# Designing a minibinder for an acidic patch on a streptococcal NrdI-like protein

How can a small protein grip a surface crowded with negative charge? This site on the putative NrdI-like protein from Streptococcus presents aspartates and glutamates around a valine and a tyrosine. Carboxylates are well solvated, so a binder that covers them must make up for the water it displaces.

Target sequence: MKVVFHTLTGQTKRFIQKLDLPSEAIVELSPVGQSPLLSEPFILILPTYNDNFDFVEDFLVENQTFCRGIIGIGNRNFGTDFCREARELSQEYHLPLLYELEFNGTEADINTVKGILRNES

Starting binder, 64 residues: RPLSAAFRGSPAFRHFRRRMERGNYPEMPPAERAALLALFRRVARRYGPDDDDEDAEAVLLRFR

Nothing here is measured: the structures are computed, and each effect on binding is judged from a prediction model's assessment of the interface.

The binder's second and third helices face target Asp54, Glu57, Asp58, Val61, Glu62, Gln64, Glu92 and Tyr93, all in helices. Each step makes replacements in the working design, the best binder so far.

## The start of helix 2

Step 1. Binder Ala12 rests against target Val61, and binder Arg14 forms a salt bridge with target Glu92. What does Ala12Ile/Arg14Val do?

Prediction: Predicted binding is much weaker, and the starting design stays. The variant cannot be placed reliably, so its contacts are unknown. Losing the charge pair may be responsible, as may putting β-branched side chains into a helix.

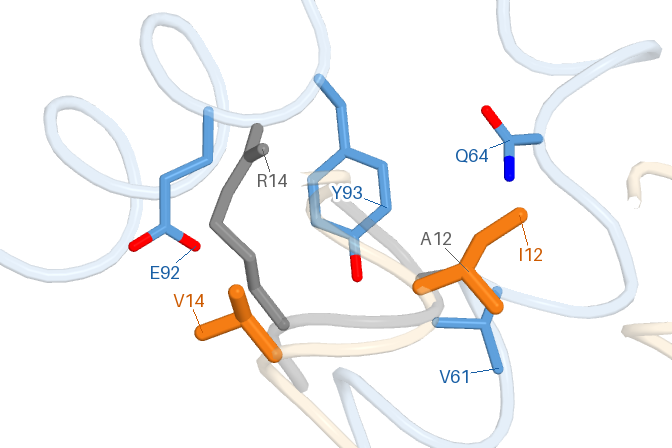
Ala12Ile/Arg14Val near target Val61, Gln64, Glu92 and Tyr93, with old side chains gray, new ones orange and target residues blue. These views use one predicted model apiece and draw its polar contacts as dashes; the description keeps to bonds found in a majority of the models.

Step 2. Binder Arg1, in a loop, has no steady partner on the target, while Ala12 touches target Val61. How does Arg1Asn/Ala12Pro fare?

Prediction: Predicted affinity is higher, and both replacements enter the working design. Pro12 keeps the contact with target Val61 and also reaches Tyr93. Proline is often tolerated in a helix's first turn, and its compact ring plausibly suits this nonpolar spot, although Asn1 may contribute too.

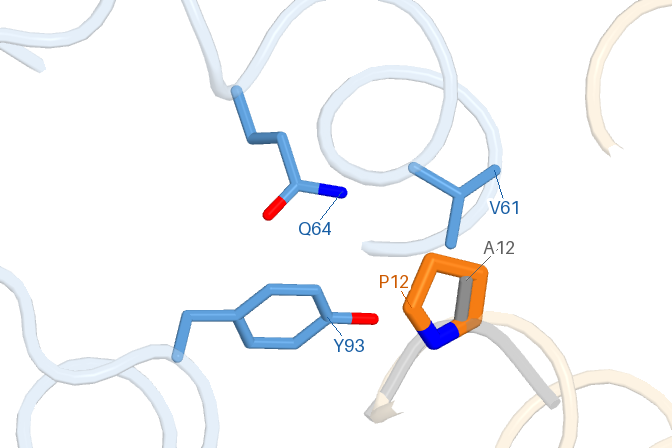
Ala12Pro beside target Val61, Gln64 and Tyr93.

## Where helices 2 and 3 meet the target

Step 3. Binder Arg19 lies against target Asp54 and pairs with Asp58. On helix 3, Arg42 pairs with target Glu62, Val43 touches target Val61, and Arg46 leans on target Glu62 and hydrogen-bonds to its backbone. What follows from Arg19Phe/Arg42Phe/Val43Ile/Arg46Gln?

Prediction: The variant has far lower predicted affinity and is dropped. No dependable bound arrangement emerges. Phenylalanine cannot replace arginine's salt bridges, which is a likely cost, but the four effects cannot be separated.

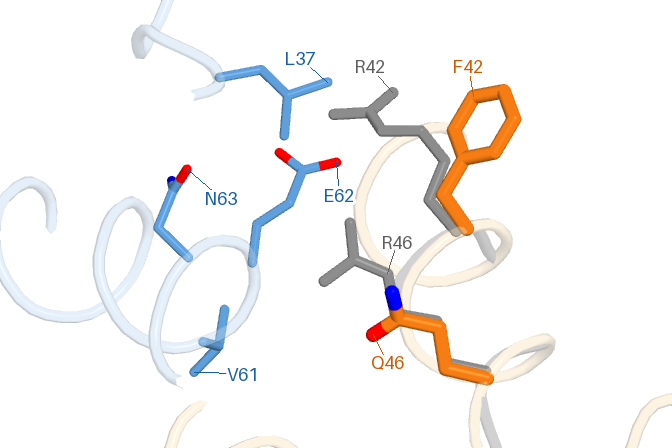
Arg46Gln and Arg42Phe, overlaid on the earlier design's pose, near target Val61, Glu62 and Asn63.

Step 4. Binder His15 touches target Glu57 and Val61 and hydrogen-bonds to Asp58. Binder Arg46 bonds to the backbone of target Glu62, while the binder's loop residues Pro49 and Phe63 have no steady contact. What is the effect of His15Tyr/Arg46Gln/Pro49Val/Phe63Leu?

Prediction: Binding is predicted to be stronger, and all four replacements are carried forward. Tyr15 lies across target Glu57, Asp58 and Val61, hydrogen-bonding to Asp58 and the backbone of Asp54. Gln46 keeps the backbone bond to target Glu62, which evidently needs no positive charge. Target Gln64 gains a contact with binder Pro12 and a hydrogen bond with binder Tyr47. The longer reach of Tyr15 is an attractive explanation, though it is not tested alone.

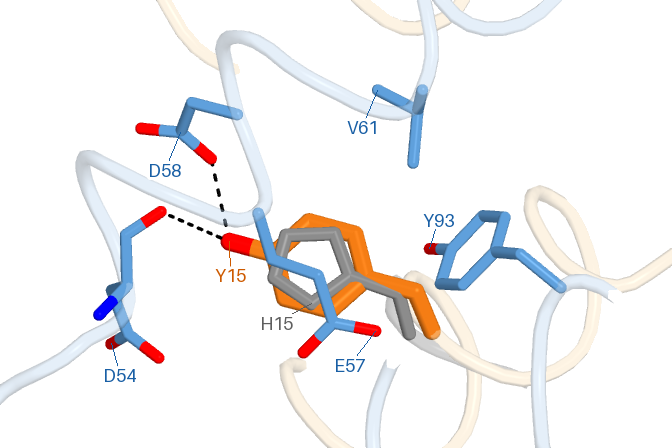
His15Tyr among target Asp54, Glu57, Asp58, Val61 and Tyr93.

Step 5. Binder Pro11 sits against target Glu92 and Tyr93, and Arg14 pairs with that glutamate. Binder Leu39 touches target Asp58, Val61 and Glu62, and Gln46 bonds to the Glu62 backbone. How does Pro11Leu/Arg14His/Leu39Phe/Gln46Val compare?

Prediction: Predicted binding is far weaker, so the working design stands. The model finds no trustworthy placement. Histidine is shorter than arginine and mostly neutral, and valine's side chain cannot hydrogen-bond, so lost polar contacts may combine with crowding at positions 11 and 39.

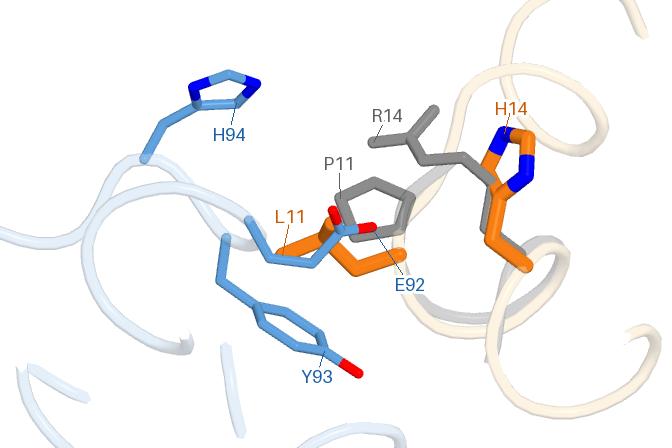
Pro11Leu and Arg14His, overlaid on the earlier design's pose, near target Glu92, Tyr93 and His94.

Step 6. Binder Pro11 contacts target Glu92 and Tyr93, while binder Arg18 bridges target Glu57 and Glu92. What happens with Pro11Gly/Arg18Lys?

Prediction: Modelled affinity is much lower, and neither replacement is kept. The binder shifts, Gly11 only grazes its target neighbors, and Lys18 pairs with target Glu92 alone. Binder Arg14 also loses its salt bridge. Proline's ring and arginine's broad guanidinium group may together hold this helix in register.

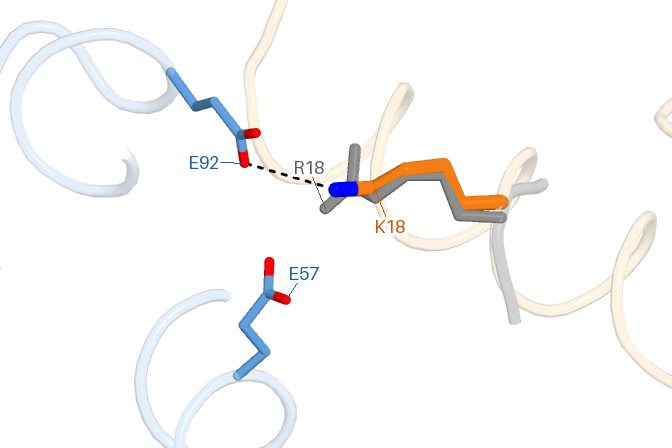
Arg18Lys with target Glu57 and Glu92.

Step 7. Binder Tyr15 hydrogen-bonds to target Asp58 and the Asp54 backbone, and both it and Leu39 touch target Val61. Where does Tyr15His/Leu39Met lead?

Prediction: It leads to weaker predicted binding and is set aside. His15 hydrogen-bonds to target Glu57 and Asp58 but misses the Asp54 backbone. Met39 retains target Asp58 and Glu62 but loses Val61, and binder Pro12 parts from target Gln64. A looser fit around the valine and the missing backbone bond could both matter.

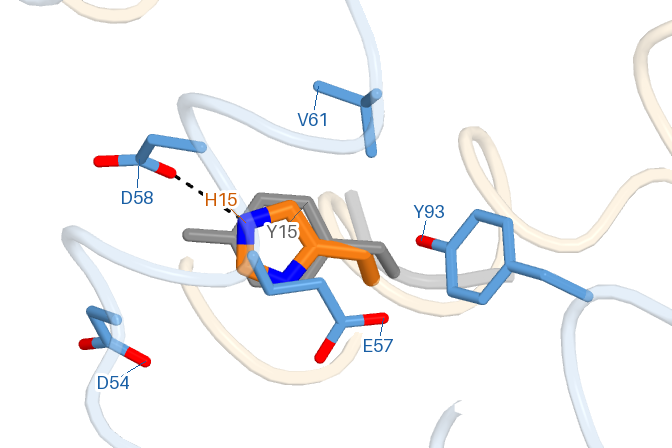
Tyr15His among target Asp54, Glu57, Asp58, Val61 and Tyr93.

## The loop between the contact helices

Step 8. Binder Pro26 and Met28 lie in the loop joining helices 2 and 3, without steady target contacts. What does Pro26Arg/Met28Arg do?

Prediction: Predicted affinity is higher, and both arginines join the working design. Neither gains a steady partner, so contacts do not explain the result. Longer-range attraction to the acidic target is one possibility, and altered loop conformation is another.

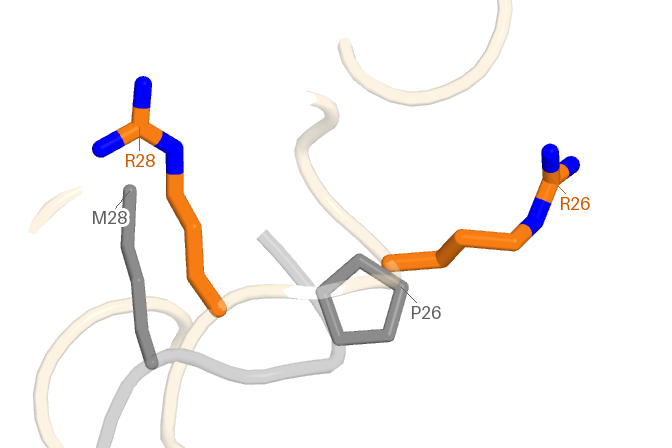
Pro26Arg/Met28Arg, with no target residue close enough to be drawn.

## The nonpolar center and its charged rim

Step 9. Binder Pro12 nestles among target Val61, Gln64 and Tyr93. Binder Arg19 pairs with target Asp54 and Asp58, Arg22 pairs with target Asp54, and Gln46 bonds to the target's Glu62 backbone. How does Pro12Asn/Arg19His/Arg22Lys/Gln46Leu fare?

Prediction: Computed binding is much weaker, and the set is discarded. Its position on the target is uncertain. The replacements put a polar amide at a nonpolar contact, shorten two basic side chains and remove a hydrogen-bond donor, any of which could hurt.

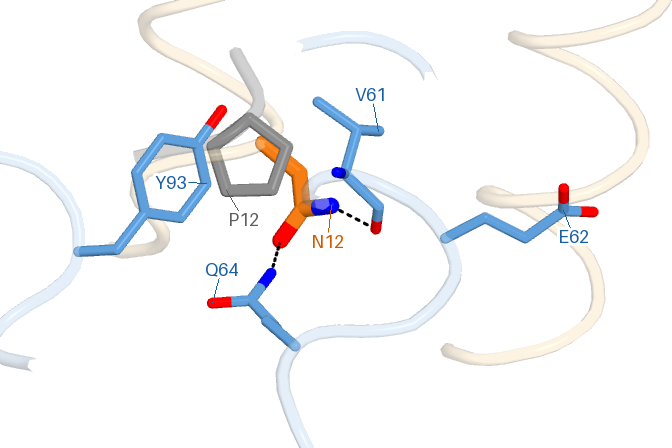
Pro12Asn near target Val61, Glu62, Gln64 and Tyr93.

Step 10. Binder Pro12 again sits by target Val61, Gln64 and Tyr93. Binder Arg14 and Arg22 pair with target Glu92 and Asp54 respectively, and Tyr47 hydrogen-bonds to target Gln64. What comes of Pro12Ala/Arg14Met/Arg22Ile/Tyr47Leu?

Prediction: Affinity is predicted to be far lower, leaving the working design unchanged. No clear complex is modelled. Ala12 allows a defined complex in the starting design, so suspicion falls more on exchanging three polar partners for nonpolar side chains.

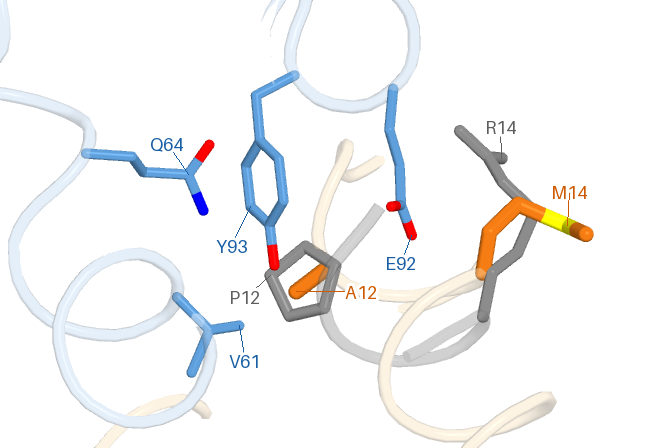
Pro12Ala and Arg14Met near target Val61, Gln64, Glu92 and Tyr93.

Step 11. Binder Tyr15 and Leu39 cover target Val61, Arg18 bridges target Glu57 and Glu92, and Arg42 pairs with target Glu62. What is expected of Tyr15Val/Arg18Met/Leu39Gln/Arg42Tyr?

Prediction: Expected binding is much weaker, and nothing is carried forward. The binder has no well-defined seat on the target. Valine lacks tyrosine's reach and hydroxyl, glutamine is polar, and both arginine charges disappear, so center and rim probably suffer together.

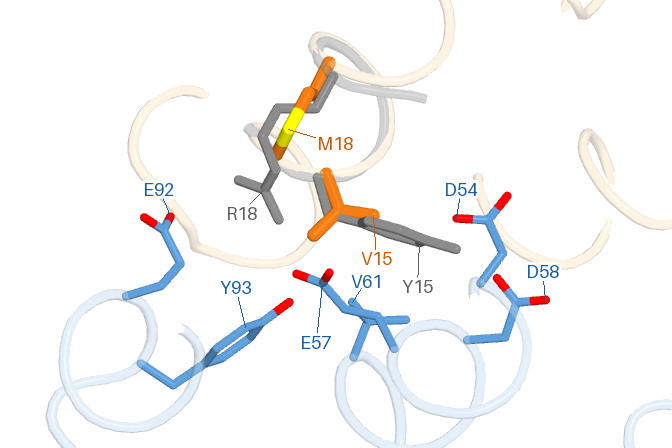
Tyr15Val and Arg18Met, overlaid on the earlier design's pose, near target Asp54, Glu57, Asp58, Val61 and Glu92.

Step 12. Binder Arg18 forms salt bridges with target Glu57 and Glu92, and Arg19 does so with target Asp54 and Asp58. What does Arg18Ala/Arg19Ser change?

Prediction: Predicted affinity is far lower, so both arginines stay. The variant's contacts cannot be assigned. Since only these two residues change, the result suggests that at least one of the long, positive side chains is important, without showing which.

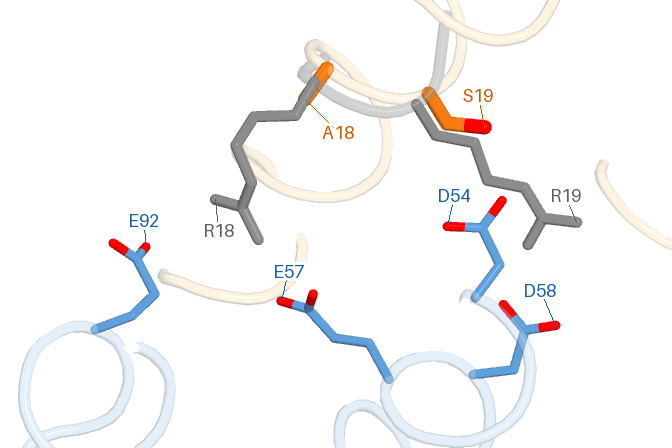
Arg18Ala/Arg19Ser, overlaid on the earlier design's pose, with target Asp54, Glu57, Asp58 and Glu92.

Step 13. Binder Tyr15 lies over target Glu57 and Val61 and hydrogen-bonds to Asp54 and Asp58, while Gln46 reaches the target's Glu62 backbone. How does Tyr15Lys/Gln46Asn compare?

Prediction: The pair gives much weaker predicted binding and is not adopted. No reliable binding geometry appears. Positive charge at position 15 may be a poor substitute for an aromatic ring, even among carboxylates, and asparagine may be too short to make glutamine's backbone bond.

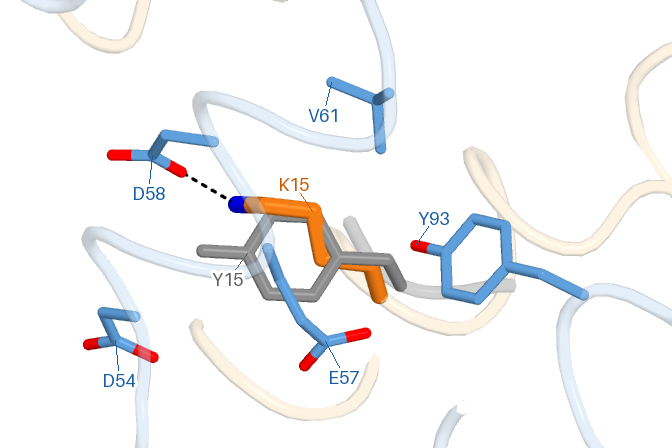
Tyr15Lys among target Asp54, Glu57, Asp58, Val61 and Tyr93.

Step 14. Binder Pro11 rests on target Glu92 and Tyr93, and Leu39 on target Asp58, Val61 and Glu62. What follows from Pro11Asn/Leu39Met?

Prediction: Computed affinity is much lower, and the working design is retained. Asn11 touches target Tyr93 and gains a hydrogen bond to the Glu92 backbone, but Met39 again misses target Val61. Binder Pro12 loses target Tyr93, and binder Tyr47 loses its bond to target Gln64. The new hydrogen bond apparently cannot repay the poorer fit elsewhere.

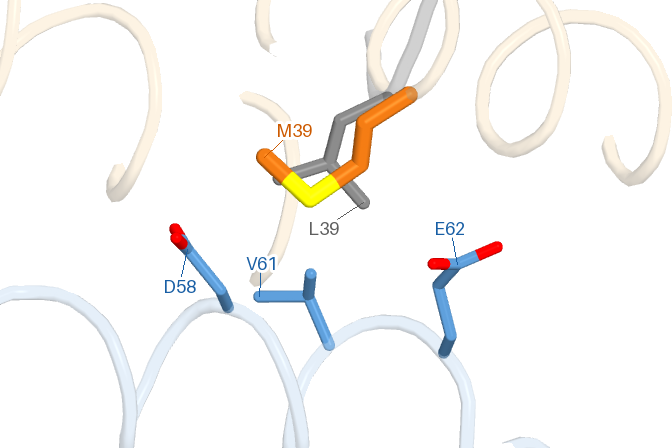
Leu39Met beside target Asp58, Val61 and Glu62.

Step 15. Binder Pro12 touches target Val61, Gln64 and Tyr93, and Arg18 spans target Glu57 and Glu92. What is the effect of Pro12Tyr/Arg18Lys?

Prediction: Modelled binding is far weaker, and both replacements are dropped. The bound orientation is unresolved. Tyrosine may be too large for proline's niche, and lysine may again fail to span the glutamates, as in step 6.

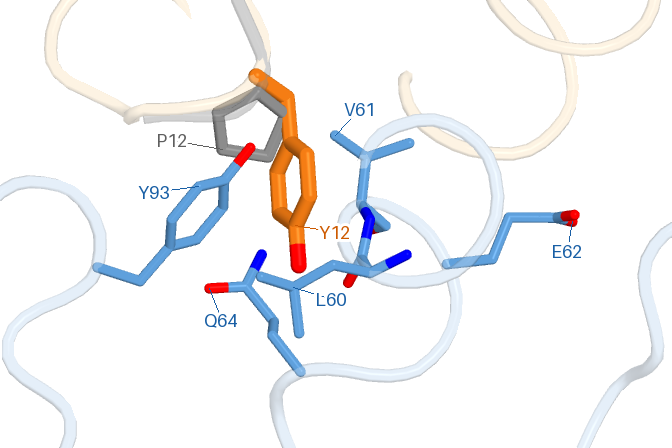
Pro12Tyr, overlaid on the earlier design's pose, near target Val61, Gln64 and Tyr93.

Step 16. Binder Pro11 meets target Glu92 and Tyr93, and Gln46 hydrogen-bonds to the target's Glu62 backbone. What happens with Pro11Met/Gln46Pro?

Prediction: Much lower predicted affinity rules this variant out, and it cannot be positioned with any certainty. Proline at 46 cannot donate the hydrogen bond and may distort helix 3, since it falls well past the first turn. Flexible methionine may also replace Pro11 poorly.

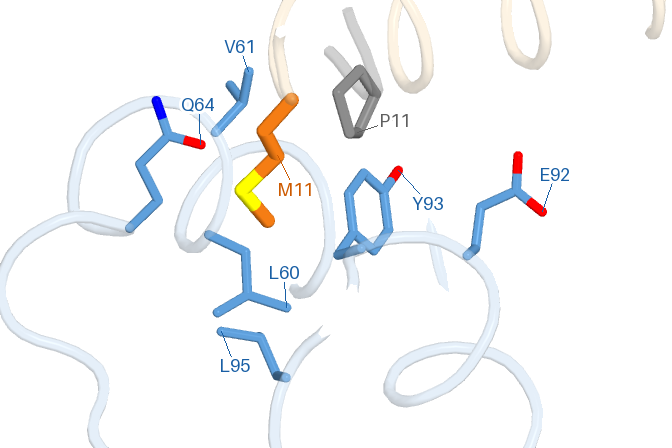
Pro11Met near target Val61, Gln64, Glu92 and Tyr93.

Step 17. Binder Tyr15 and Leu39 flank target Val61, Arg18 pairs with target Glu57 and Glu92, and Gln46 bonds to the target's Glu62 backbone. How does Tyr15Arg/Arg18Tyr/Leu39Arg/Gln46Asn fare?

Prediction: Binding is predicted to be far weaker, so the working design holds. The model settles on no credible complex. Although net positive charge rises, the new arginines replace residues that cover a valine while an established salt-bridging arginine disappears. Placement of charge seems to matter more than its total.

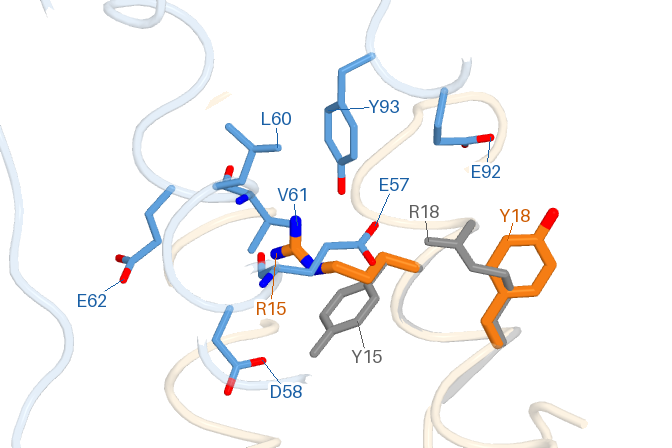
Tyr15Arg and Arg18Tyr, overlaid on the earlier design's pose, near target Glu57, Asp58, Val61 and Glu92.

Step 18. Binder Arg19 pairs with target Asp54 and Asp58, and Arg42 with target Glu62. Binder Leu39 touches target Asp58, Val61 and Glu62, and Tyr47 bonds to target Gln64. What does Arg19Gln/Leu39Ile/Arg42Asn/Tyr47Phe do?

Prediction: Expected affinity is much lower, and none of the four is kept. New contacts cannot be read reliably. Neutral amides cannot form salt bridges and phenylalanine lacks tyrosine's hydroxyl, so several polar losses probably add up, with isoleucine's share unknown.

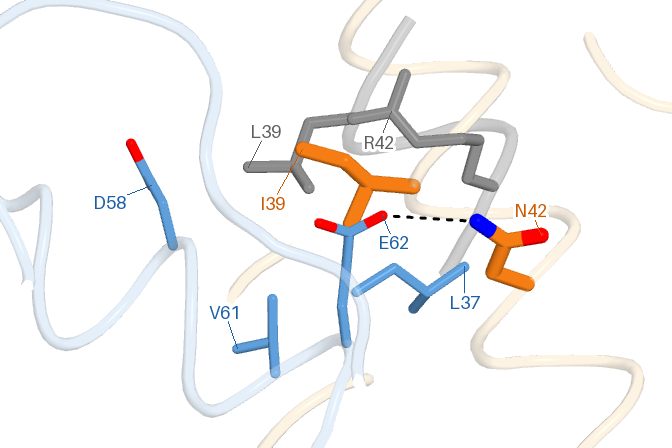
Leu39Ile and Arg42Asn near target Leu37, Asp58, Val61 and Glu62.

## Beyond the contact face

Step 19. The binder's Arg17 in helix 2, Asp51 and Asp52 in a loop, and Leu61 in helix 4 all lack steady target contacts. What comes of Arg17Gln/Asp51Leu/Asp52Ser/Leu61Ala?

Prediction: Predicted binding is stronger, and all four replacements are kept. The new residues also lack steady partners, so direct contacts offer no explanation. Removing two aspartates and one arginine makes the binder a little more positive, which might help, as might a subtle change in its fold.

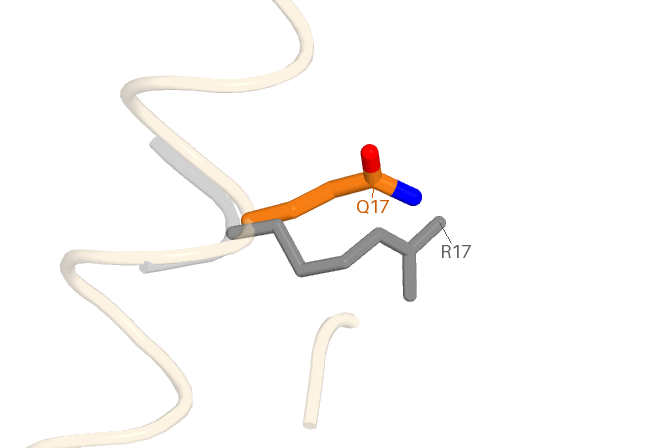
Arg17Gln, with no target residue close enough to be drawn.

## The whole interface

The working design after step 19 is the best overall, with far stronger predicted binding than the start and a confidently modelled interface. It combines the replacements from steps 2, 4, 8 and 19.

Final binder: NPLSAAFRGSPPFRYFQRRMERGNYRERPPAERAALLALFRRVARQYGVDLSDEDAEAVLARLR

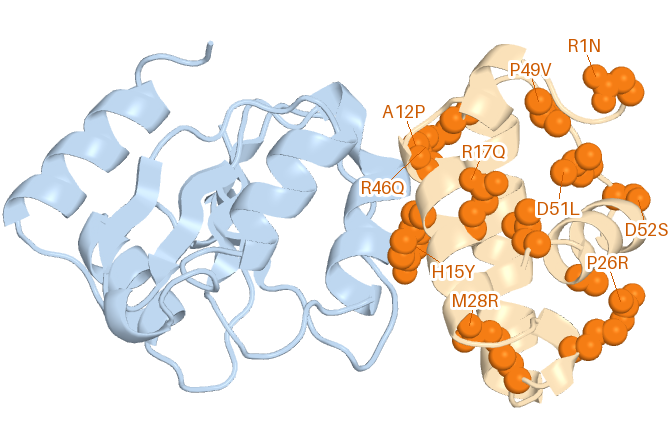
The final complex, with the target pale blue, the binder pale orange and side chains that differ from the start as orange spheres.

The predictions favor a closely fitted center around target Val61 and Tyr93. The binder supplies compact prolines at 11 and 12, aliphatic Leu39 and Val43, and Tyr15, whose ring covers the valine while the residue hydrogen-bonds to target Asp58 and the Asp54 backbone.

Around that center, they favor long, positive side chains: binder Arg14 for target Glu92, Arg18 for Glu57 and Glu92, Arg19 for Asp54 and Asp58, Arg22 for Asp54, and Arg42 for Glu62. Neutral hydrogen bonds complete the edge, from binder Gln46 to the target's Glu62 backbone and from binder Tyr47 to target Gln64. Extra positive charge away from the contact face may help, though two accepted steps lower the binder's net charge.

Because replacements always come in groups, each single-position preference is an inference. Taken together, the predictions argue against neutralizing or shortening the rim arginines, exchanging the two prolines, putting charge at 15 or 39, and placing proline late in helix 3.